# A minibinder against the bacterial arginine repressor

A phenylalanine on a β-strand offers the only aromatic side chain in this site on the bacterial arginine repressor. The rest of the site consists largely of aliphatic and small polar strand residues, together with loops that carry acidic side chains.

Target sequence: MRSTRKRREVLLSLVATRELRTQEDLARALKEEGFAVSQASVSRDIAALGLVKVDGKYALPSKEKTRKNPLEERIAGNLLGIRRSEPNLLILLTPPGEAPGVGLALDRLAPPGLAGTVAGDDTVFAAVEKPSDLARLEKLLKGLG

Starting binder sequence: QTLLEKLEEALRTKPPSQIFAILMEALRAFRGGELTEEEQKKAPELIAELIELRREERREAAQ

Computed backbone of the complex, before any changes:
């Protein structure tokens, strides 16, 4: 019995080897491979696999887009150091000019126990609600990089 | 007026236009390493309370 997983594996192979421009092209190529598919099935496969159009043809996006969360990427890409200032404060070091973006990204990520941030040019204060949240926030931030 | 006195006064009076400036002064002191032993022990908690207060005020203003 052909599964959705097998259909999607075949679809990935097809987009890697053929110029498939429309959902109808995808459906036709899958039918040639022995799958009974509708456009609705193909549409769901496109969304599930993250297929995009590049030069008018379906393809996988770049591997550089494998990061889970763009907020986490902004923080991880600009975090030069973390210092604890007990009981309630982390001090985050960034490249010059990057602190406001890191502070905003952290506020939007809203990890449990974050009370808020304030950012200068290259330094961010990240405040936590309770001392027990401080170690947890530090561990989360270190895990991003 | 010392940094601790400014932080304590800001928490007491909650001066809406000055909290950010006081926090920036604290940030520069922490970056520069110019903190007394007493400031290192007491300032972080005061700073965290001011950050939370400022965040709450901004959230209320957006309503």
């Amino acid at each position: 019995m052909r599964s959705t997983r097998k259909r999607r594996e075949v679809l990935l192979s097809l987009v890697a080897t053929r110029e498939l421009r429309t959902q109808e092209d995808l459906a036709r190529a899958l039918k040639e491979e022995g799958f009974a598919v509708s456009q609705a099935s193909v549409s769901r496969d496109i969304a599930a696999l993250g297929l995009v159009k590049v030069d008018g043809k379906y393809a996988l996006p770049s591997k550089e887009k494998t990061r889970k969360n763009p907020l986490e990427e902004r923080i991880a890409g600009n975090l030069l150091g973390i210092r604890r200032s007990e009981p309630n404060l982390l001090i985050l070091l960034t490249p010059p000019g990057e602190a406001p973006g890191v502070g905003l990204a952290l506020d939007r990520l809203a990890p449990p126990g974050l009370a808020g941030t304030v950012a200068g040019d290259d330094t961010v204060f990240a405040a936590v609600e309770k001392p027990s949240d401080l170690a947890r926030l530090e561990k989360l931030l270190k895990g991003l990089g | 007026q010392t940094l601790l006195e400014k932080l304590e006064e800001a928490l007491r009076t909650k001066p809406p236009s000055q909290i950010f400036a006081i926090l920036m002064e604290a940030l520069r002191a922490f970056r520069g390493g110019e903190l007394t032993e007493e400031e290192q022990k007491k300032a972080p908690e005061l700073i965290a309370e001011l950050i939370e207060l400022r965040r709450e005020e901004r959230r209320e203003a957006a309503q």

All structures and effects on binding described here are computed, and none has been tested by experiment. The 63-residue binder rests its second and third helices on the target, and both reach that phenylalanine, F125. Each mutant carries one substitution in the binder and is compared with the parent sequence, meaning the best design up to that point.

## Helix 3 along the target's strands and loops

Swap in P44F and the binder is predicted to end up far weaker. In the parent sequence, this helix 3 proline nestles against target S85, E86 and L89, whereas the mutant has no reliable docked arrangement. The aromatic ring may be too large for the space, or the proline's backbone constraint may matter.

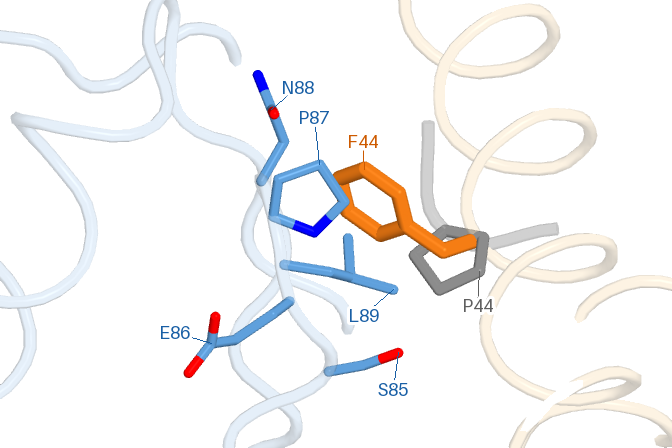
P44F beside target S85, E86 and L89, with the old side chain in gray, the new one in orange and target residues in blue. Here and below, any dashes link polar atoms that lie close in one sampled model; the text goes by what most predictions agree on, which may be fewer bonds.

R55A is likely to be neutral for binding. The binder's arginine lies against target A115 and hydrogen-bonds to the backbone of L114 and A115, while alanine only grazes A115 and G116. Binder A26 also loses contact with target F125. The arginine's hydrogen bonds seem to add little, perhaps because water serves those backbone groups equally well.

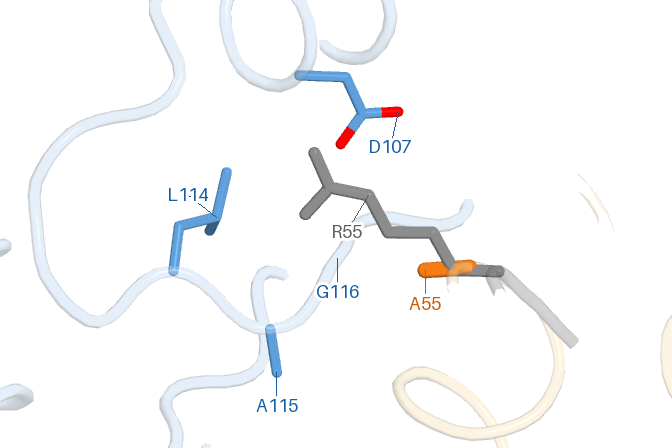
R55A with target L114, A115 and G116.

Introducing A48Y lowers the predicted affinity. Binder A48 sits against target N88, and with tyrosine in its place the complex cannot be modeled with confidence. Helix 3 probably passes too close to the target here to admit a large ring.

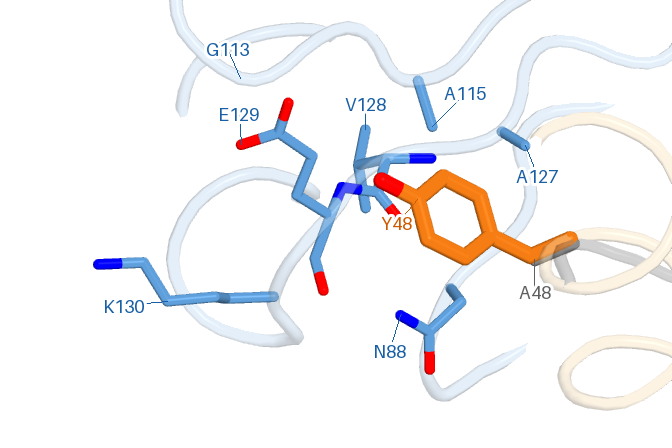
A48Y laid onto the parent's pose, near target N88, A127 and E129.

## The hydrophobic face of the helix pair

Should L23F be adopted, the target is expected to be held far more weakly. Binder L23, in helix 2, makes a hydrophobic contact with target V118, and the mutant finds no convincing placement. Phenylalanine is also hydrophobic, so its greater bulk and rigid shape are the likelier difficulty.

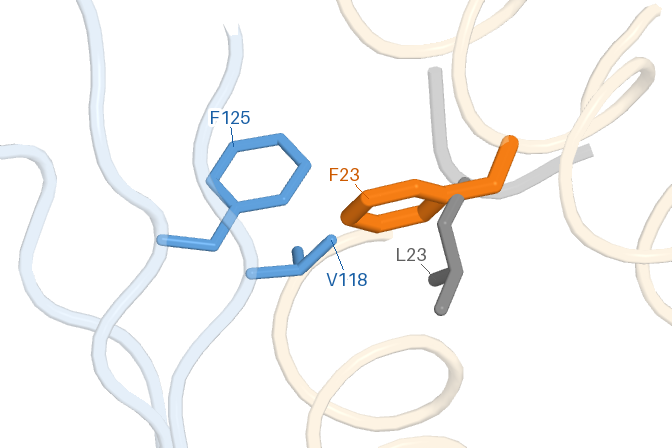
L23F laid onto the parent's pose, with target V118 and F125.

With A48G introduced, the computed affinity holds steady. Glycine gives up the methyl group that meets target N88 and only brushes N88, L89 and A127. Binder P44 meanwhile gains a backbone hydrogen bond to target N88 and loses contact with S85. Taken with the tyrosine mutant, this suggests that smallness matters more at position 48 than the methyl contact does.

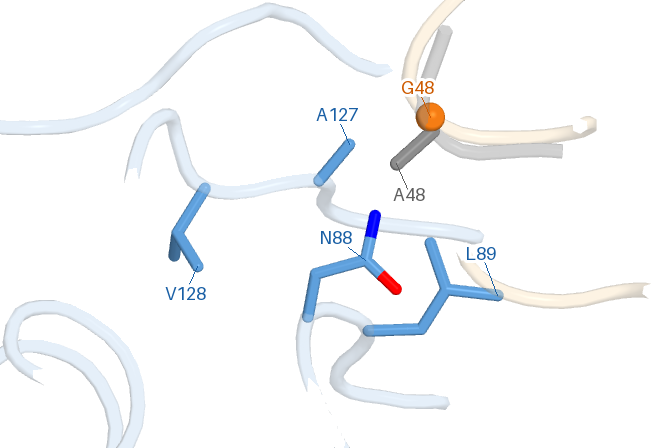
A48G with target N88, L89 and A127.

## Helix 3 opposite target E129

Swap in E52K and the binder ends up stronger in the prediction. The original glutamate touches target A115 but places its negative charge near target E129. Lysine keeps the A115 contact, lies against E129, and forms both a salt bridge with it and a hydrogen bond to its backbone. Replacing repulsion with attraction plausibly explains the gain, even though binder M24 and I51 lose their respective contacts with target V118 and F125. E52K is carried forward into the parent sequence.

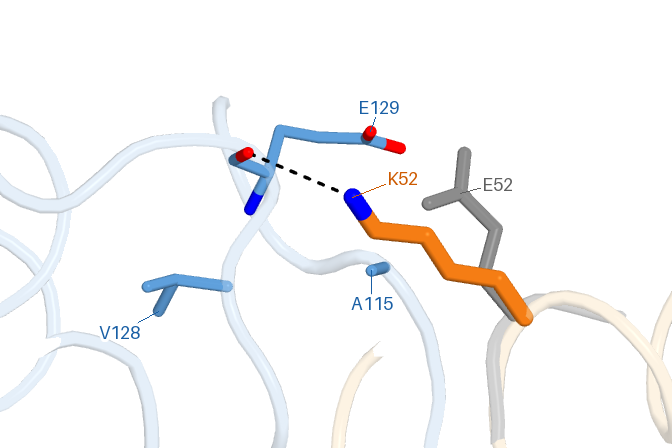
E52K with target A115, V128 and E129.

## The central strands and the loop at target P87

L27H is likely to be highly detrimental to binding. Binder L27, in helix 2, rests on target A119, T123 and F125. Histidine keeps these neighbors, adds V118, G120 and V124, and hydrogen-bonds to T123 and to the backbone of V118 and T123. Binder I51 also regains target F125. These richer contacts do not explain the loss, although a rigid polar ring may be costly to bury if its geometry is imperfect.

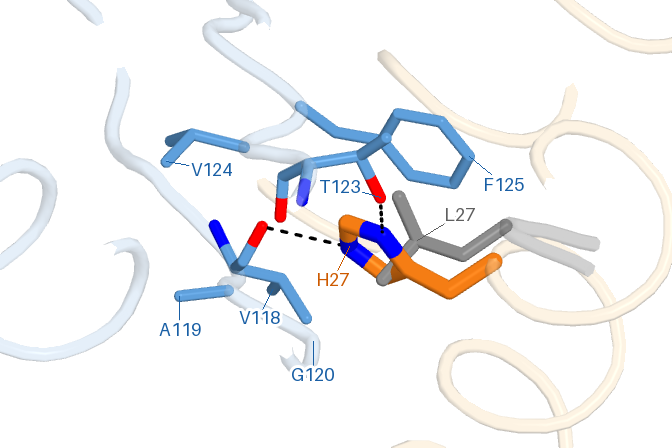
L27H among target V118, A119, G120, T123 and F125.

Introducing P44Y sharply lowers the predicted affinity. The proline's fit against target S85, E86 and L89 gives way to a complex whose arrangement is uncertain. Tyrosine behaves as phenylalanine does here, so a hydroxyl apparently does nothing to make the ring acceptable.

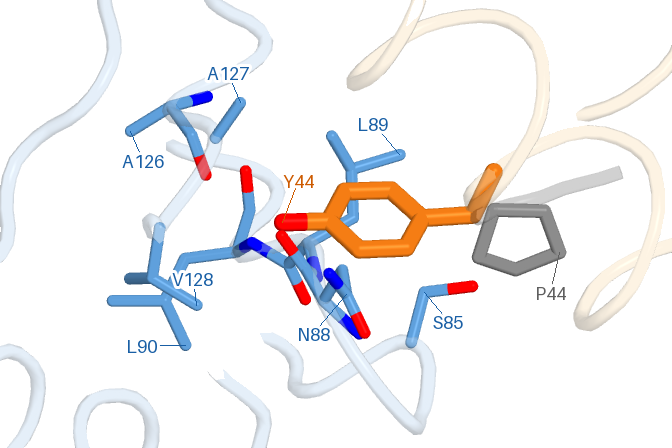
P44Y laid onto the parent's pose, near target S85, N88 and L89.

Should E45A be adopted, the target is expected to be held about as tightly as before. Both glutamate and alanine at this helix 3 position lean on target P87. The contact therefore seems to need little beyond the base of the side chain, and the parent sequence keeps E45.

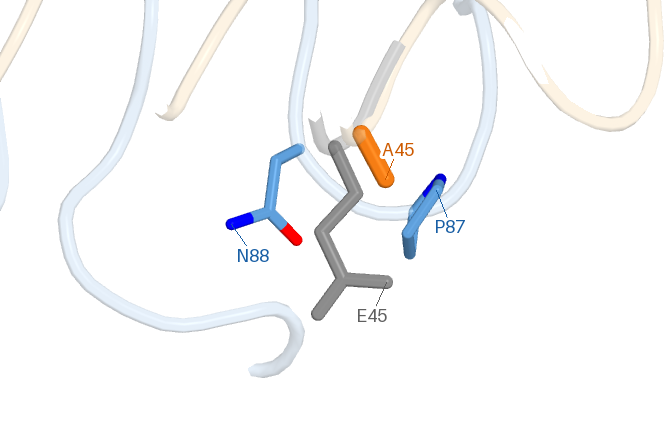
E45A with target P87 and N88.

With L27V introduced, the modeled affinity is essentially unchanged. The shorter valine retains target T123 and F125 but no longer reaches A119. Elsewhere, binder M24 recovers target V118, binder R31 touches and hydrogen-bonds to target T123, and binder A26 loses target F125. A smaller aliphatic group appears tolerable, possibly because its neighbors compensate.

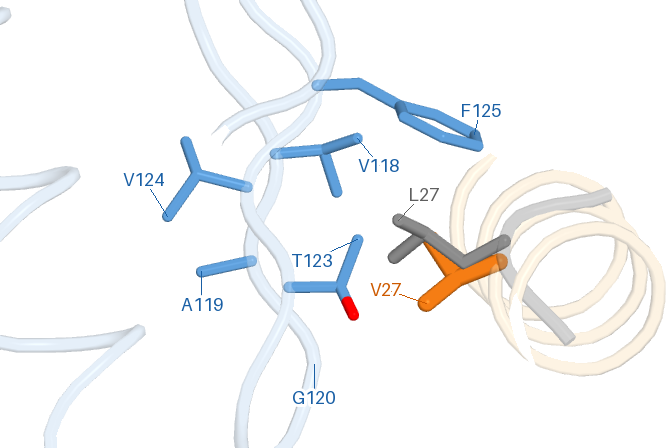
L27V with target A119, T123 and F125.

## Helix 2 and the margin of helix 3

Swap in F20L and the binder is predicted to bind much like the parent sequence. Binder F20 lies against target V118, which leucine scarcely reaches, while binder L27 picks up target V124. The aromatic contact at position 20 thus appears dispensable.

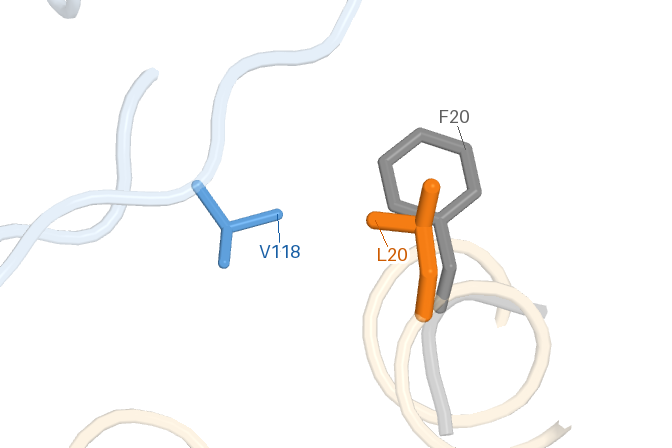
F20L with target V118.

Q40S is likely to make little difference to binding. Binder Q40, in helix 3, only skims target E86, and serine makes no lasting contact. There is little interaction here to lose.

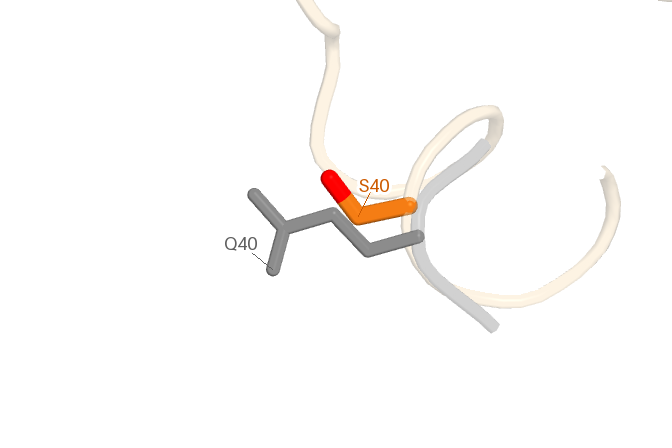
Q40S, with no target residue close enough to be drawn.

Introducing L27Q greatly raises the predicted affinity. Glutamine gives up leucine's contact with target A119, stays against T123 and F125, and hydrogen-bonds to the backbone of V118, G120 and T123. Binder M24 also gains target V118 and G120, and binder R31 gains target L93. A flexible side chain ending in an amide can probably satisfy backbone groups that leucine and valine cannot. Because histidine also forms hydrogen bonds here yet fares poorly, shape and bond geometry seem to matter beyond polarity alone. L27Q joins E52K in the parent sequence.

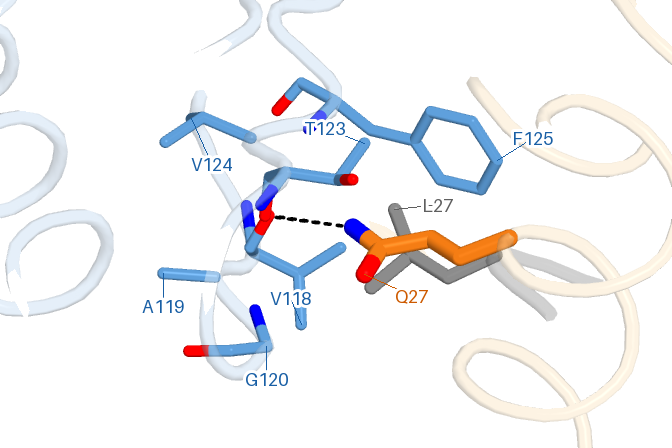
L27Q among target V118, G120, T123 and F125.

## Helix 3 from its margin to the central strands

Should K41R be adopted, the target is expected to be held about equally tightly. Neither lysine nor arginine at this binder position engages the target steadily, and the positive charge is conserved. Binder M24 loses target V118 at no apparent cost.

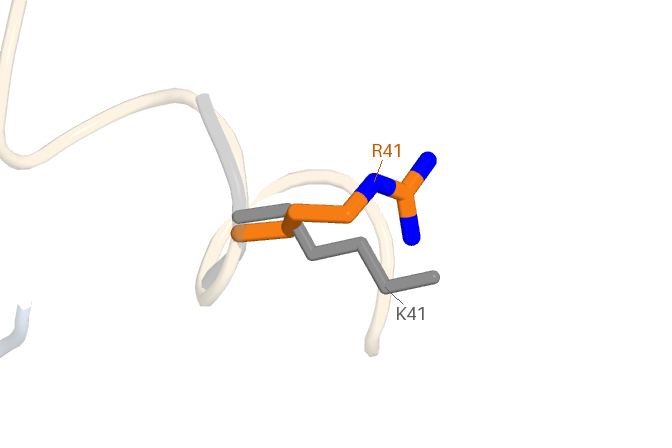
K41R, with no target residue near enough to be shown.

With K42E introduced, the computed affinity stays about level. Binder position 42 has no stable target partner before or after the substitution. This probably explains why a charge reversal is silent here, whereas one at position 52, facing target E129, has an effect.

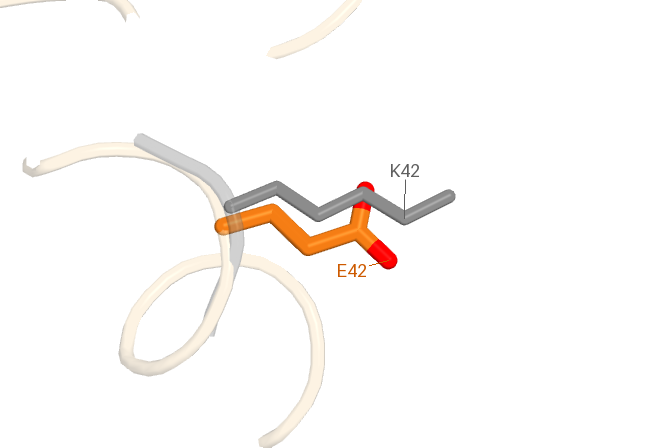
K42E, with no target residue within drawing range.

Swap in P44R and the predicted binding becomes much weaker. Arginine touches target S85 and hydrogen-bonds to it and to the backbone of E86, but the proline's packing against E86 and L89 is gone. Helix 2 is affected too, as binder A26, F30 and R31 lose target F125, I91 and L93, respectively. A large side chain at position 44 may unseat the helix pair, which would also fit both aromatic mutants.

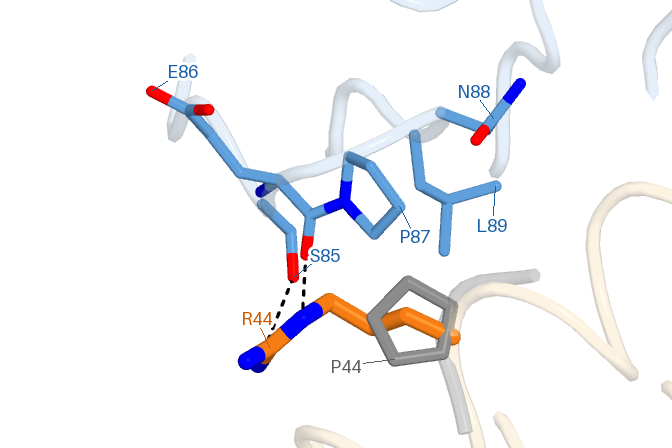
P44R with target S85, E86 and L89.

E45Q is likely to be neutral relative to the parent sequence. In the current parent, binder E45 makes only glancing contact with target N88, while glutamine settles against P87. As with alanine, removing the charge has no evident consequence.

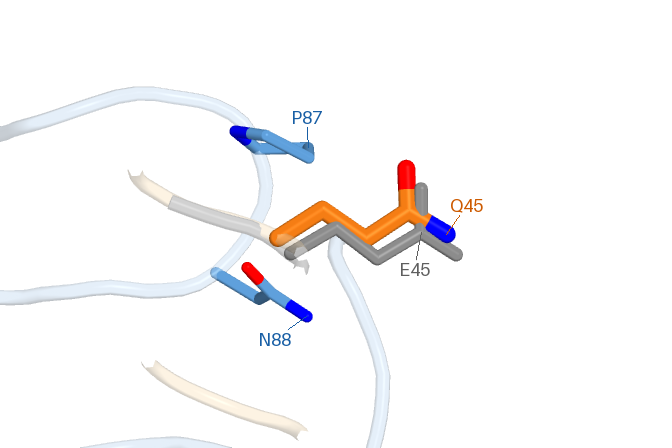
E45Q with target P87 and N88.

Introducing I51E severely lowers the modeled affinity. Binder I51 spans target G116, T117, V118, F125 and A127, and the glutamate mutant has no dependable binding geometry. The substitution probably both removes hydrophobic packing and forces an unpaired charge onto a largely nonpolar surface.

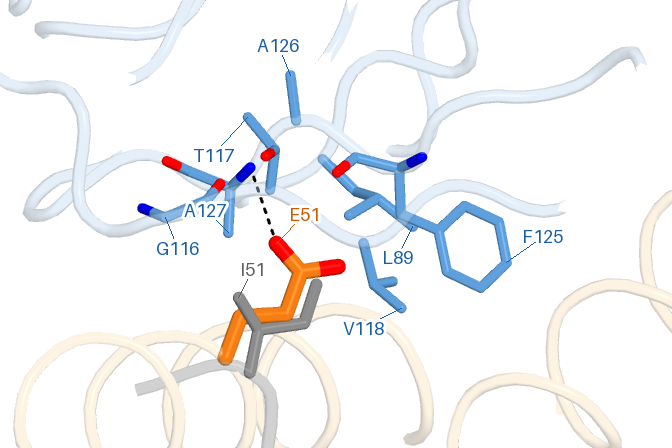
I51E with target G116, T117, V118, F125 and A127.

## The interface as a whole

The best design carries L27Q and E52K. It is predicted to bind far better than the starting sequence, and its interface is modeled with confidence.

Final binder sequence: QTLLEKLEEALRTKPPSQIFAILMEAQRAFRGGELTEEEQKKAPELIAELIKLRREERREAAQ

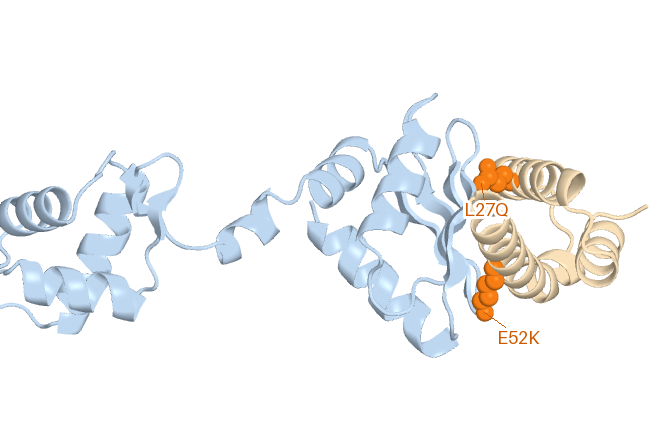
The final complex, with the target in pale blue, the binder in pale orange and the side chains introduced by L27Q and E52K as orange spheres.

The predictions favor a closely fitted hydrophobic face around one well-placed polar residue. Binder L23, M24, A26, F30, I47 and I51 together cover target L89, I91, V118 and F125. Within that face, glutamine at position 27 bonds to the target's backbone and outperforms leucine, valine and especially histidine.

At the edges, the models favor lysine over glutamate at binder position 52. Its salt bridge to target E129 is absent from the final model, where K52 contacts only A115, so relief of repulsion may be the more lasting benefit. Binder R31 pairs with target D122, although no mutant tests its contribution. Position 44 does best as proline, with only larger replacements examined, and position 48 suits alanine or glycine. Binder positions 20, 40, 41, 42, 45 and 55 tolerate the substitutions tried without predicted gain.

The predictions argue against large side chains at binder positions 44 and 48, phenylalanine at 23, histidine at 27 and a negative charge at 51, where the aliphatic isoleucine is favored.